The target was aspartate/glutamate leucyltransferase from Oceanospirillales.

Target sequence: MFYRHTEDSNCGYLPNLQSNSIFIDPDSEPSLDQLNLLHLQGFRRSGKLVYRPQCPECNACHSSRIINADFRASKNQKKAIKRNLDIRLRWVEAEFNEEHYQLYQHYIAQRHQNGEMFPASRDQYKGFLIEGHGTHKFLELRDSENSLIGCCVVDIFYDGLSAIYSYFDPEQAKRSLGRFIVLALISQGQEMGLPYTYLGYWIKNSSKMNYKADYQPLEVFDGETWRKLISNETK

Starting minibinder: SVKEKIENLSEEQIKKIHNRFYDGIMAKNGTLPKEDEEDFEKNLLKFLRGKISEETFEEKLEEFGLIGEAKQFLISLAKVYLSR

Modelled complex:
């Protein structure tokens, strides 16, 4: 298995900082054991790419995880749970399904109107969310009418569930489905006896990434060990 | 380094390469203008086939809004394919 490194460049999350990345050769076929070890070393997955950021000037980009056994929902998180009591969760295989793809396209179309754009063809969807290394399934969110209103692409590791990507019905904005999906993963991990829920990277001073500390207790990977965030770091 | 393998790829293999680059875009940037996807794919293949320089490919990536860390990640990914 071959590691590759990028050259230093400006950080996309924090101003005036340099960053680079480590990634695994995309044609590598890492075993389940290898993927679990990489995951613990702060690597994430995007389709078949397995990668980790490095920040040579600061250690600001941290892989993050919630300790499921100690998780305590905040007031706002309890409200999100209460508002979504009618949602049913279902695990399905990461196989192409037109219903999933149509929800994905609907989600992407709304983000396009907001000046964001993602690859949206069936082939790109398959490459991004169906392809991988055999570690993932989909968690469907369905309302009481059995309509698909959300879907989370989840890596299932020995020690936890890892949220890869979520998409949901933009017409359901009042449900706060993005927040609810994280809470659902924590609940599912608890039911499965898994100690952690992984949320990807946390970046203290990035508005894009700092929200993950709303879920407590959160641990971050500092490049050597996992440690809990202290209260003065969460904001 | 012989780029003949890239020139002899099937359409299916080329599509898989494009998807790896979209995976990288999603990892590092999250956006690509929809109307420029065909032009992105053309320039990527030209670079992989040795028809344009790395400097020209960088300029094209920047025209697509792929700068900084995203640009460097995609260049590094392209060099993996060139090293084969």
């Amino acid at each position: 298995m071959f590691y590759r490194h990028t050259e230093d460049s400006n950080c996309g999350y924090l101003p005036n900082l340099q960053s680079n990345s480590i990634f695994i050769d995309p044609d590598s076929e890492p075993s389940l054991d290898q993927l679990n070890l990489l995951h613990l070393q702060g690597f994430r997955r995007s389709g078949k790419l397995v990668y980790r950021p490095q920040c040579p000037e600061c250690n600001a980009c941290h892989s993050s995880r919630i300790i499921n056994a100690d998780f305590r929902a905040s007031k706002n998180q309890k409200k999100a749970i209460k508002r979504n009591l009618d949602i049913r969760l279902r695990w399905v295989e990461a196989e192409f399904n037109e219903e999933h793809y149509q929800l994905y396209q609907h989600y992407i179309a709304q983000r396009h109107q907001n000046g964001e754009m993602f690859p949206a063809s069936r082939d790109q969807y398959k490459g991004f969310l169906i392809e991988g290394h055999g570690t993932h399934k989909f968690l469907e969110l369905r309302d009481s009418e059995n309509s698909l209103i959300g879907c989370c692409v989840v890596d299932i590791f020995y020690d936890g569930l890892s949220a890869i990507y979520s998409y949901f019905d933009p017409e359901q904005a009042k449900r706060s489905l993005g927040r609810f999906i994280v809470l659902a993963l924590i609940s599912q991990g608890q039911e499965m006896g898994l100690p952690y829920t992984y949320l990807g990277y946390w970046i203290k001073n990035s508005s894009k990434m700092n929200y993950k500390a709303d879920y407590q207790p959160l641990e971050v990977f500092d490049g050597e060990t996992w440690r809990k965030l202290i209260s003065n770091e969460t904001k | 380094s012989v780029k003949e393998k890239i020139e002899n790829l099937s359409e299916e293999q080329i599509k898989k390469i494009h998807n790896r680059f979209y995976d990288g875009i999603m990892a590092k940037n999250g956006t690509l203008p929809k109307e420029d996807e065909e032009d992105f794919e053309k320039n990527l293949l030209k670079f992989l086939r040795g028809k344009i320089s790395e400097e020209t490919f960088e300029e094209k990536l920047e025209e697509f809004g792929l700068i900084g860390e995203a640009k460097q990640f995609l260049i590094s990914l392209a060099k993996v394919y060139l090293s084969r």

All structures and mutation effects described here were predicted computationally, and none was measured.

The first design put histidine in place of Lys28 and arginine in place of Tyr81 in the binder. Lys28, in helix 1, had hydrogen-bonded to target Ser21 and rested against target Tyr51, while Tyr81, in helix 4, had touched target Pro26. It ranked far worse than the start, with no reliable binding mode. Histidine may have lacked lysine's reach, but either mutation could have been responsible.

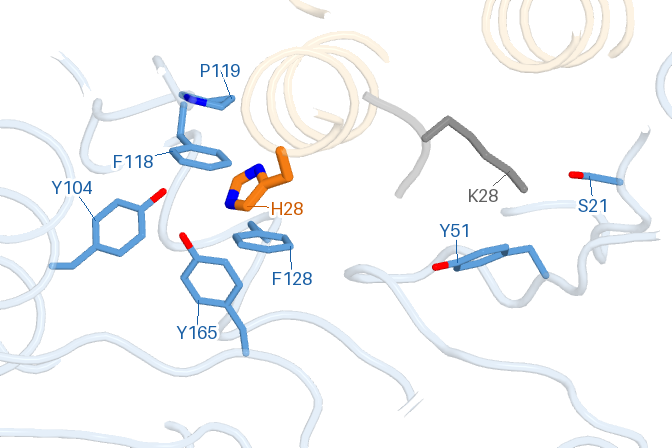
Histidine in place of Lys28, overlaid on the earlier pose near target Ser21 and Tyr51, with the old side chain gray, the new one orange and target residues blue. These views use one predicted model apiece and draw its polar contacts as dashes; the text counts only contacts that most of the models share.

Next came tryptophan in place of Leu32, a loop residue that grazed target Met117, and lysine in place of Glu69, which hydrogen-bonded from helix 4 to target Ser9, Ser19 and Ser21. The pair was predicted to destabilize the complex greatly, and the binder could not be placed with confidence. Lysine's side chain cannot accept hydrogen bonds as a carboxylate does, though the bulky tryptophan may also have interfered.

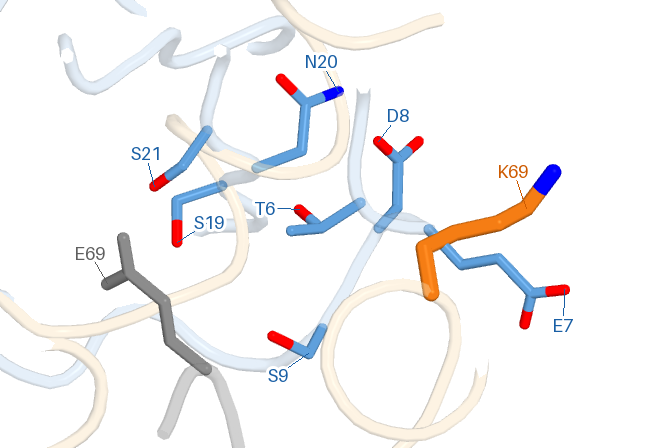
Lysine in place of Glu69, overlaid on the earlier pose near target Ser9, Ser19 and Ser21.

Another design combined proline in place of the serine-binding Glu69 with phenylalanine in place of Arg20. That helix 1 arginine had touched the target's Pro26 and Lys48, hydrogen-bonded to its Gly127 backbone and formed a salt bridge with its Glu131. The result ranked far worse and gave no dependable structure of the complex, plausibly because polar anchors were removed from two helices at once.

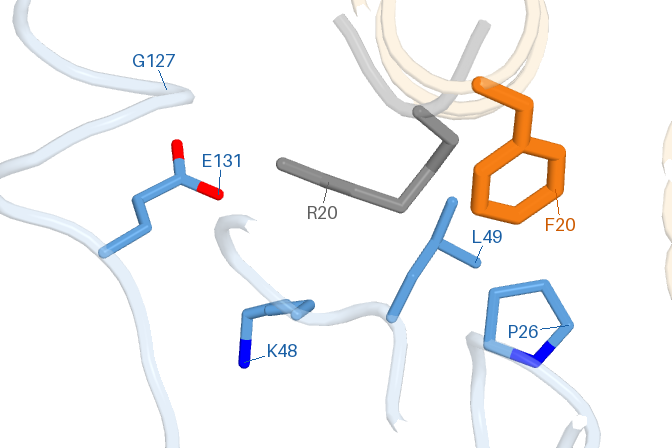
Phenylalanine in place of Arg20, overlaid on the earlier pose near target Pro26, Lys48, Gly127 and Glu131.

Proline in place of Met26 altered a helix 1 residue nestled against target Phe118, Pro119 and Phe128. This was expected to be a much weaker binder, and its position on the target was uncertain. Proline probably both disrupted the helix and gave up methionine's reach into that hydrophobic patch.

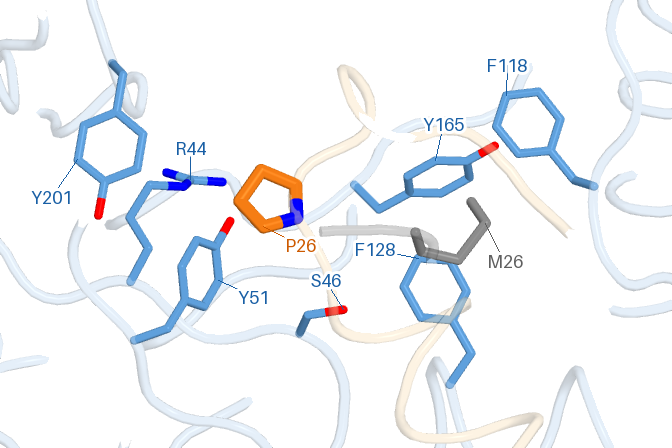
Proline in place of Met26, overlaid on the earlier pose near target Phe118 and Phe128.

Tyrosine in place of Lys28, the partner of target Ser21 and Tyr51, came with aspartate in place of Thr31, a loop residue against target Glu116 and Met117. The design ranked worse. Tyr28 kept both partners, but Asp31 touched target His112 instead, and binder Phe73 lost target Ser21 and Tyr51. Repulsion from target Glu116 may have shifted the loop, and contacts gained elsewhere apparently did not compensate.

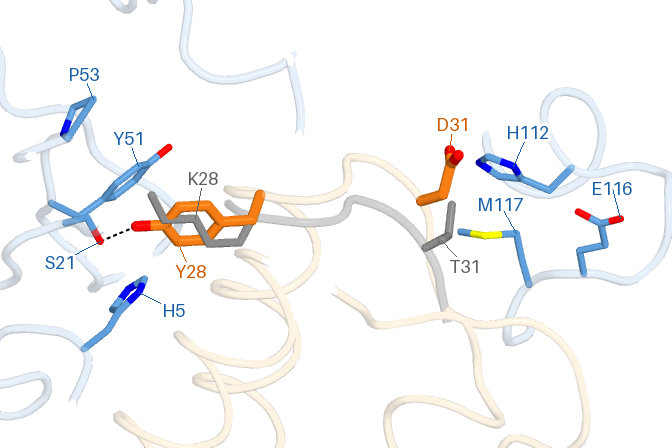
Tyrosine in place of Lys28 and aspartate in place of Thr31, with target Ser21, Tyr51, His112, Glu116 and Met117.

Lysine in place of Pro33 changed a loop position that had no consistent contact with the target. It was predicted to stabilize the complex, and this design became the current lead. Lys33 only brushed target Gly115 and Met117, which hardly explained the gain. A more flexible loop or a positive charge near target Glu116 might have helped.

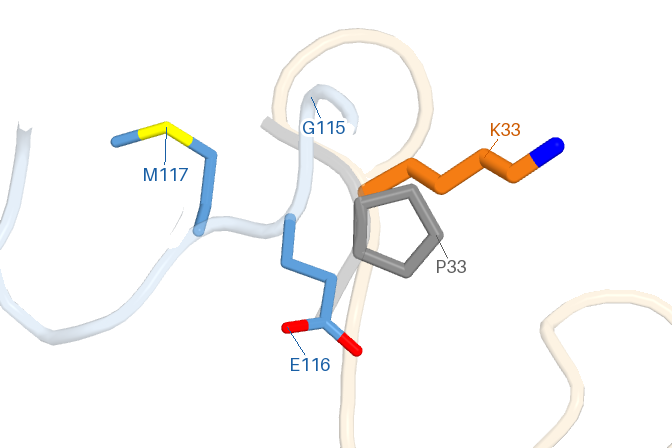
Lysine in place of Pro33, beside target Gly115, Glu116 and Met117.

With Lys33 carried forward, helix 4 received lysine in place of Glu69 and valine in place of Ser76. Glu69 had contacted target Ser9, Cys11 and Ser19, and Ser76 had sat against target Thr6 and Phe23. The design ranked far below the current lead, without a credible docked arrangement. Charge reversal at position 69 was again a suspect, although branched valine might also have fitted poorly.

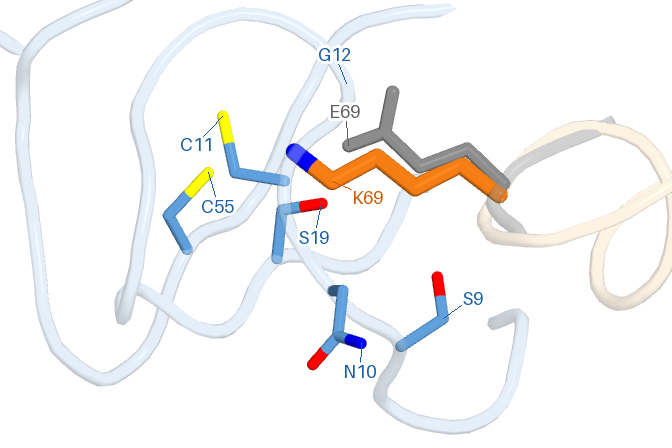
Lysine in place of Glu69, overlaid on the earlier pose near target Ser9, Cys11 and Ser19.

Glycine in place of Asp23 was paired with isoleucine in place of Leu77. Asp23, in helix 1, had lain against target Ser46 and Leu49, and Leu77, in helix 4, against target Pro26. This design was expected to be a stronger binder and became the current lead, so both mutations were kept. Gly23 preserved a backbone hydrogen bond to target Ser46, while Ile77 met target Phe23 and Leu49. Binder Arg20 gained a hydrogen bond to the target's Pro26 backbone and lost its salt bridge to target Glu131. Removing a charge beside a hydrophobic patch may have helped, as may isoleucine's fit there, but neither was tested alone.

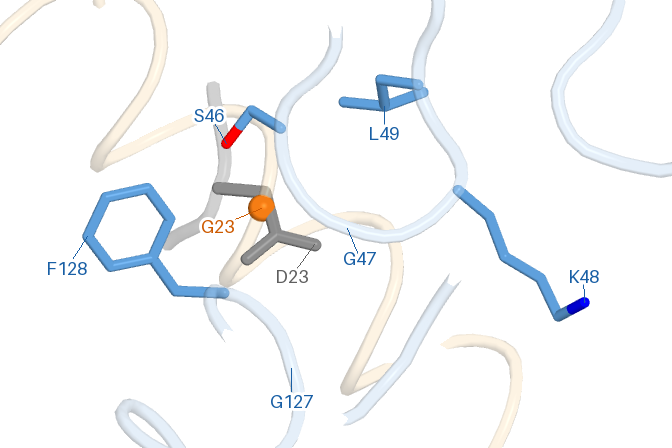
Glycine in place of Asp23, near target Ser46, Lys48 and Leu49.

The following design had threonine in place of Gly24, which skimmed target Leu49 from helix 1, and glutamate in place of Val80, which contacted target Arg4, Phe23 and Pro26 from helix 4. A large destabilization was predicted, with no trustworthy pose. Threonine may have crowded a tight spot, or glutamate may have buried a charge against nonpolar rings.

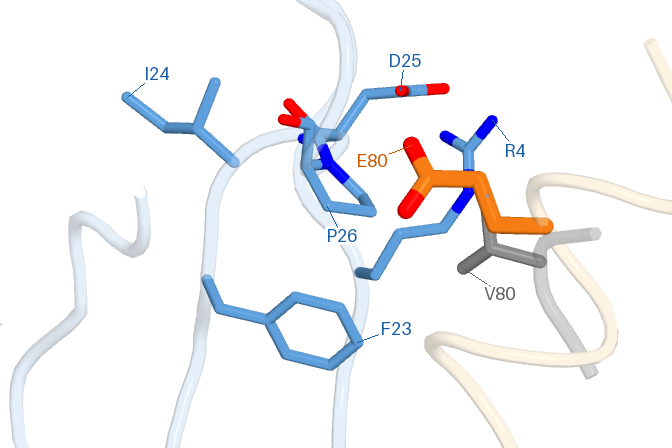
Glutamate in place of Val80, overlaid on the earlier pose near target Arg4, Phe23 and Pro26.

Valine went in place of both Asn29, a loop residue hydrogen-bonded to target Tyr13, and Ile77, the neighbor of target Phe23 and Leu49. The design ranked far worse, and its binding mode was unresolved. Valine has no side-chain hydrogen bonding and is one carbon smaller than isoleucine, so both sites could have suffered.

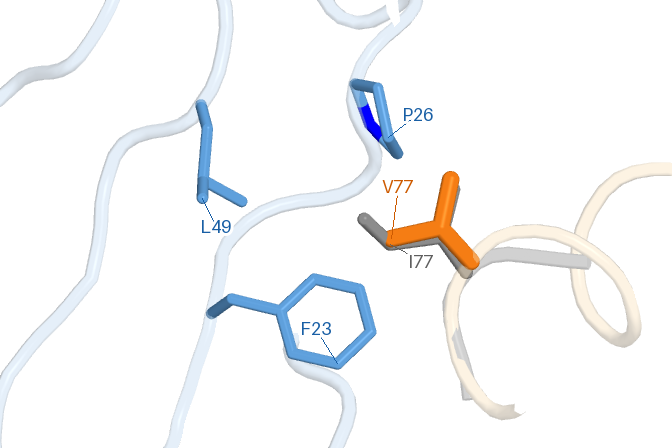
Valine in place of Ile77, with target Phe23, Pro26 and Leu49.

Lysine in place of Arg84 changed the binder's C-terminal residue, which formed salt bridges with target Asp25 and Asp27. The ranking was essentially unchanged, and the current lead kept its arginine. Lysine made both salt bridges too, suggesting that either positive side chain suited this acidic spot.

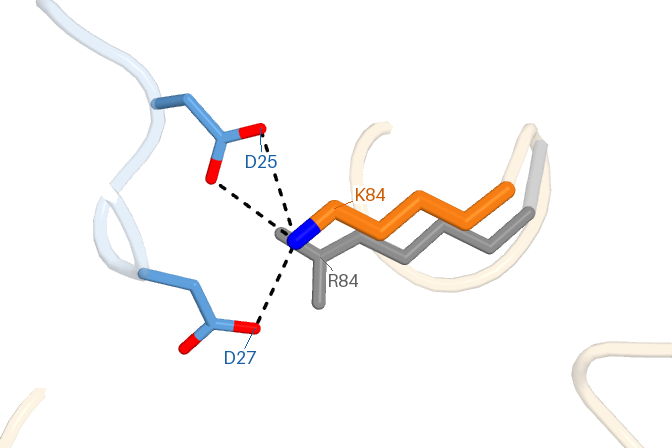
Lysine in place of Arg84, beside target Asp25 and Asp27.

Alanine in place of Gly68, a loop residue lightly touching target Ser9, accompanied arginine in place of Glu69. In the current lead, that glutamate touched target Cys11 and hydrogen-bonded to the target's Ser19 and Gly12 backbone. Much weaker binding was predicted. Ala68 made no lasting contact, and Arg69 only grazed target Gly12 and Tyr13. The lost hydrogen bonds were a likely cause, though alanine could also have strained the loop.

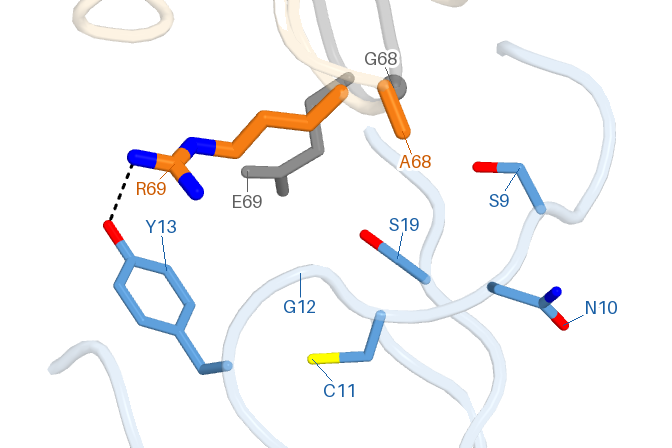
Arginine in place of Glu69 and alanine in place of Gly68, near target Ser9, Cys11, Gly12, Tyr13 and Ser19.

Lysine in place of Glu37 was tried with isoleucine in place of Val80. Glu37, in helix 2, had hydrogen-bonded to target Ser121 and Gln124 close to the like-charged target Asp123, and Val80 had touched target Arg4, Phe23 and Pro26. The combination ranked worse. Lys37 formed a salt bridge with target Asp123 but gave up the hydrogen bonds, and Ile80 traded target Pro26 for Asp25. Binder Arg20 and Tyr81 also lost interactions with target Pro26, so the losses seemed to outweigh the better charge match.

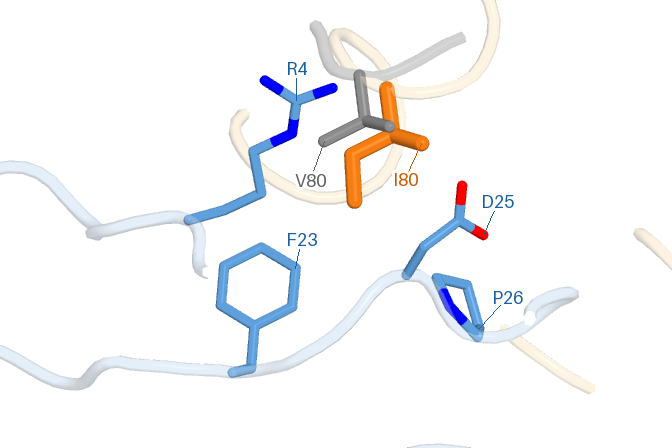
Isoleucine in place of Val80, with target Arg4, Phe23, Asp25 and Pro26.

Then came threonine in place of Lys28, still paired with target Ser21 and Tyr51, and leucine in place of Lys34, which leaned from helix 2 on target Pro119 and Ser121. Together they were predicted to destabilize the complex severely. Thr28 had no stable contact, and Leu34 kept only target Ser121. The shorter side chains probably could not span the same gaps.

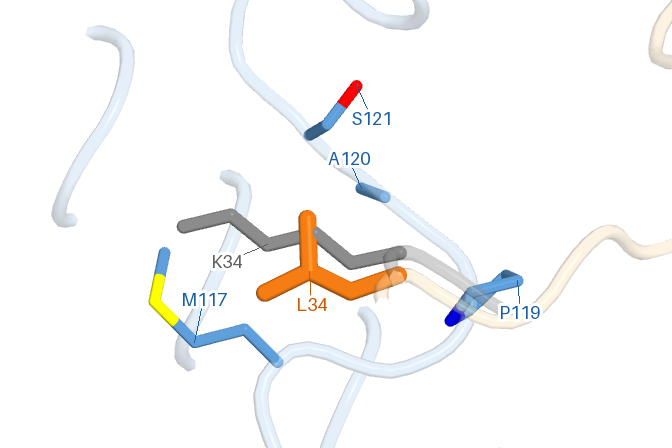
Leucine in place of Lys34, near target Pro119 and Ser121.

Phenylalanine in place of Arg20 was also tested alone. In the current lead, the arginine lay along target Pro26 and Lys48, hydrogen-bonded to that proline's backbone and paired with target Asp27. The design ranked far worse, with no convincing placement on the target. An aromatic ring apparently could not stand in for arginine's charge and hydrogen bonding.

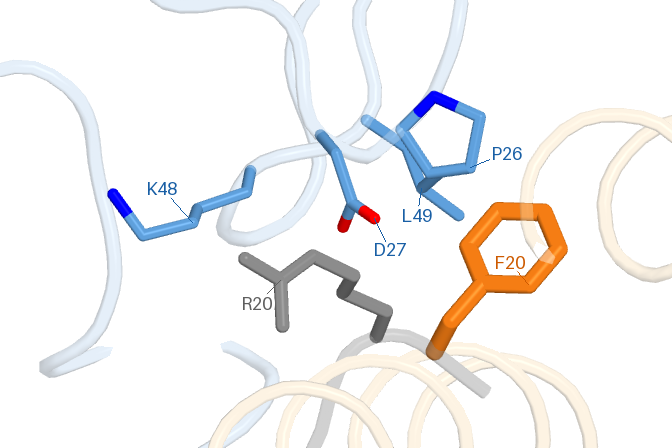
Phenylalanine in place of Arg20, overlaid on the earlier pose near target Pro26, Asp27 and Lys48.

Tyrosine in place of Gly23 changed the residue whose backbone hydrogen-bonded to target Ser46. The expected result was a far weaker binder, and no reliable pose emerged. Since both aspartate and glycine had been accommodated here, the large ring probably lacked room.

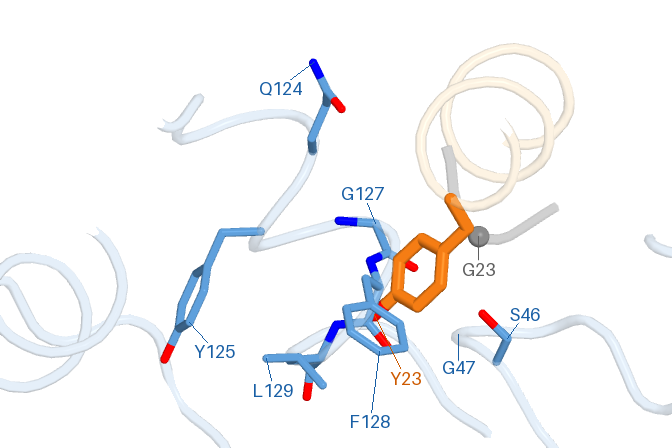
Tyrosine in place of Gly23, overlaid on the earlier pose near target Ser46, Gly127 and Phe128.

Aspartate in place of Glu37 kept the charge of the residue bonded to target Ser121 and Gln124. It ranked far worse. Asp37 made no persistent contact, binder Leu32 lost its backbone hydrogen bond to target Gln124, and binder Asn19 lost target Gly127 and Glu131. Despite some new contacts elsewhere, being one methylene shorter seemed enough to undo this polar network.

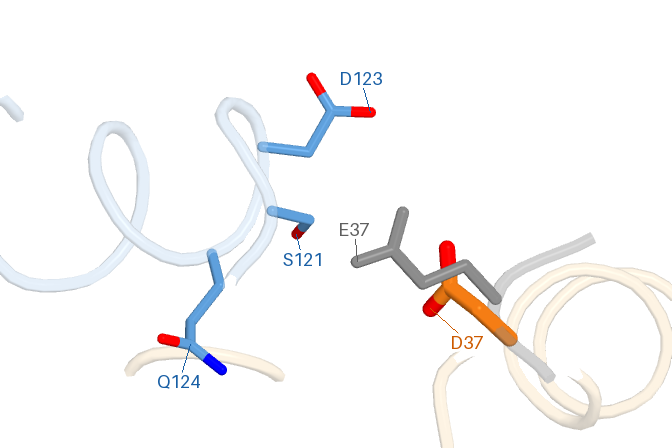
Aspartate in place of Glu37, with target Ser121, Asp123 and Gln124.

Asparagine in place of Lys34 and leucine in place of Glu37 changed the helix 2 residues that together contacted target Pro119, Ser121 and Gln124. The pair was predicted to be strongly destabilizing and left the binding mode uncertain. Leucine could not reproduce glutamate's hydrogen bonds, a plausible cause, although losing lysine's packing may have contributed.

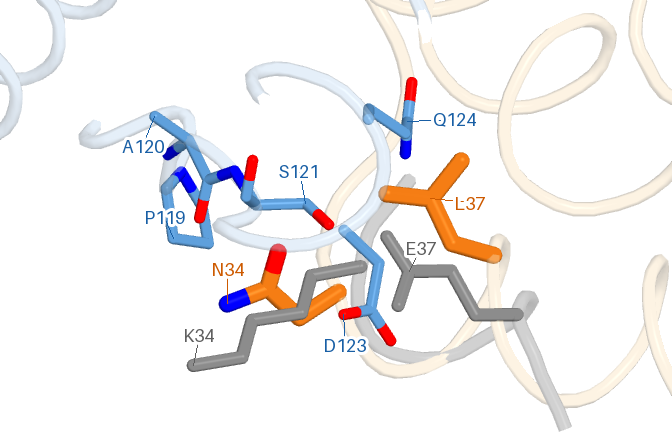
Leucine in place of Glu37 and asparagine in place of Lys34, overlaid on the earlier pose near target Pro119, Ser121 and Gln124.

The best design overall ranked far better than the start and carried glycine in place of Asp23, lysine in place of Pro33 and isoleucine in place of Leu77.

Its sequence: SVKEKIENLSEEQIKKIHNRFYGGIMAKNGTLKKEDEEDFEKNLLKFLRGKISEETFEEKLEEFGLIGEAKQFLISIAKVYLSR

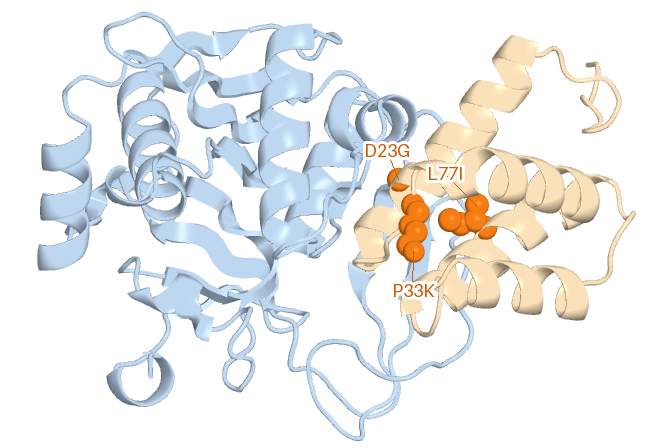
The final complex, with the target pale blue, the binder pale orange and the side chains that differ from the start as orange spheres.

Taken together, the predictions favored hydrophobic packing surrounded by polar side chains of sufficient reach. Binder Phe73, Ile77 and Val80 covered the target patch around Phe23, Pro26, Leu49 and Tyr51, while binder Met26 met target Phe128. Single mutations supported arginine at binder position 20 beside target Pro26 and Asp27, glutamate at 37 reaching target Ser121 and Gln124, and lysine over proline at 33. Either arginine or lysine served at 84, opposite target Asp25 and Asp27. Paired mutations pointed less firmly to glycine at 23 with isoleucine at 77, lysines at 28 and 34, asparagine at 29, and glutamate at 69 facing target Gly12 and Ser19.

The predictions disfavored proline at binder position 26, aromatic rings at 20 or 23, a shorter acid at 37, and every design that replaced Glu69. They also gave no support to trading existing hydrogen bonds and packing for a new salt bridge.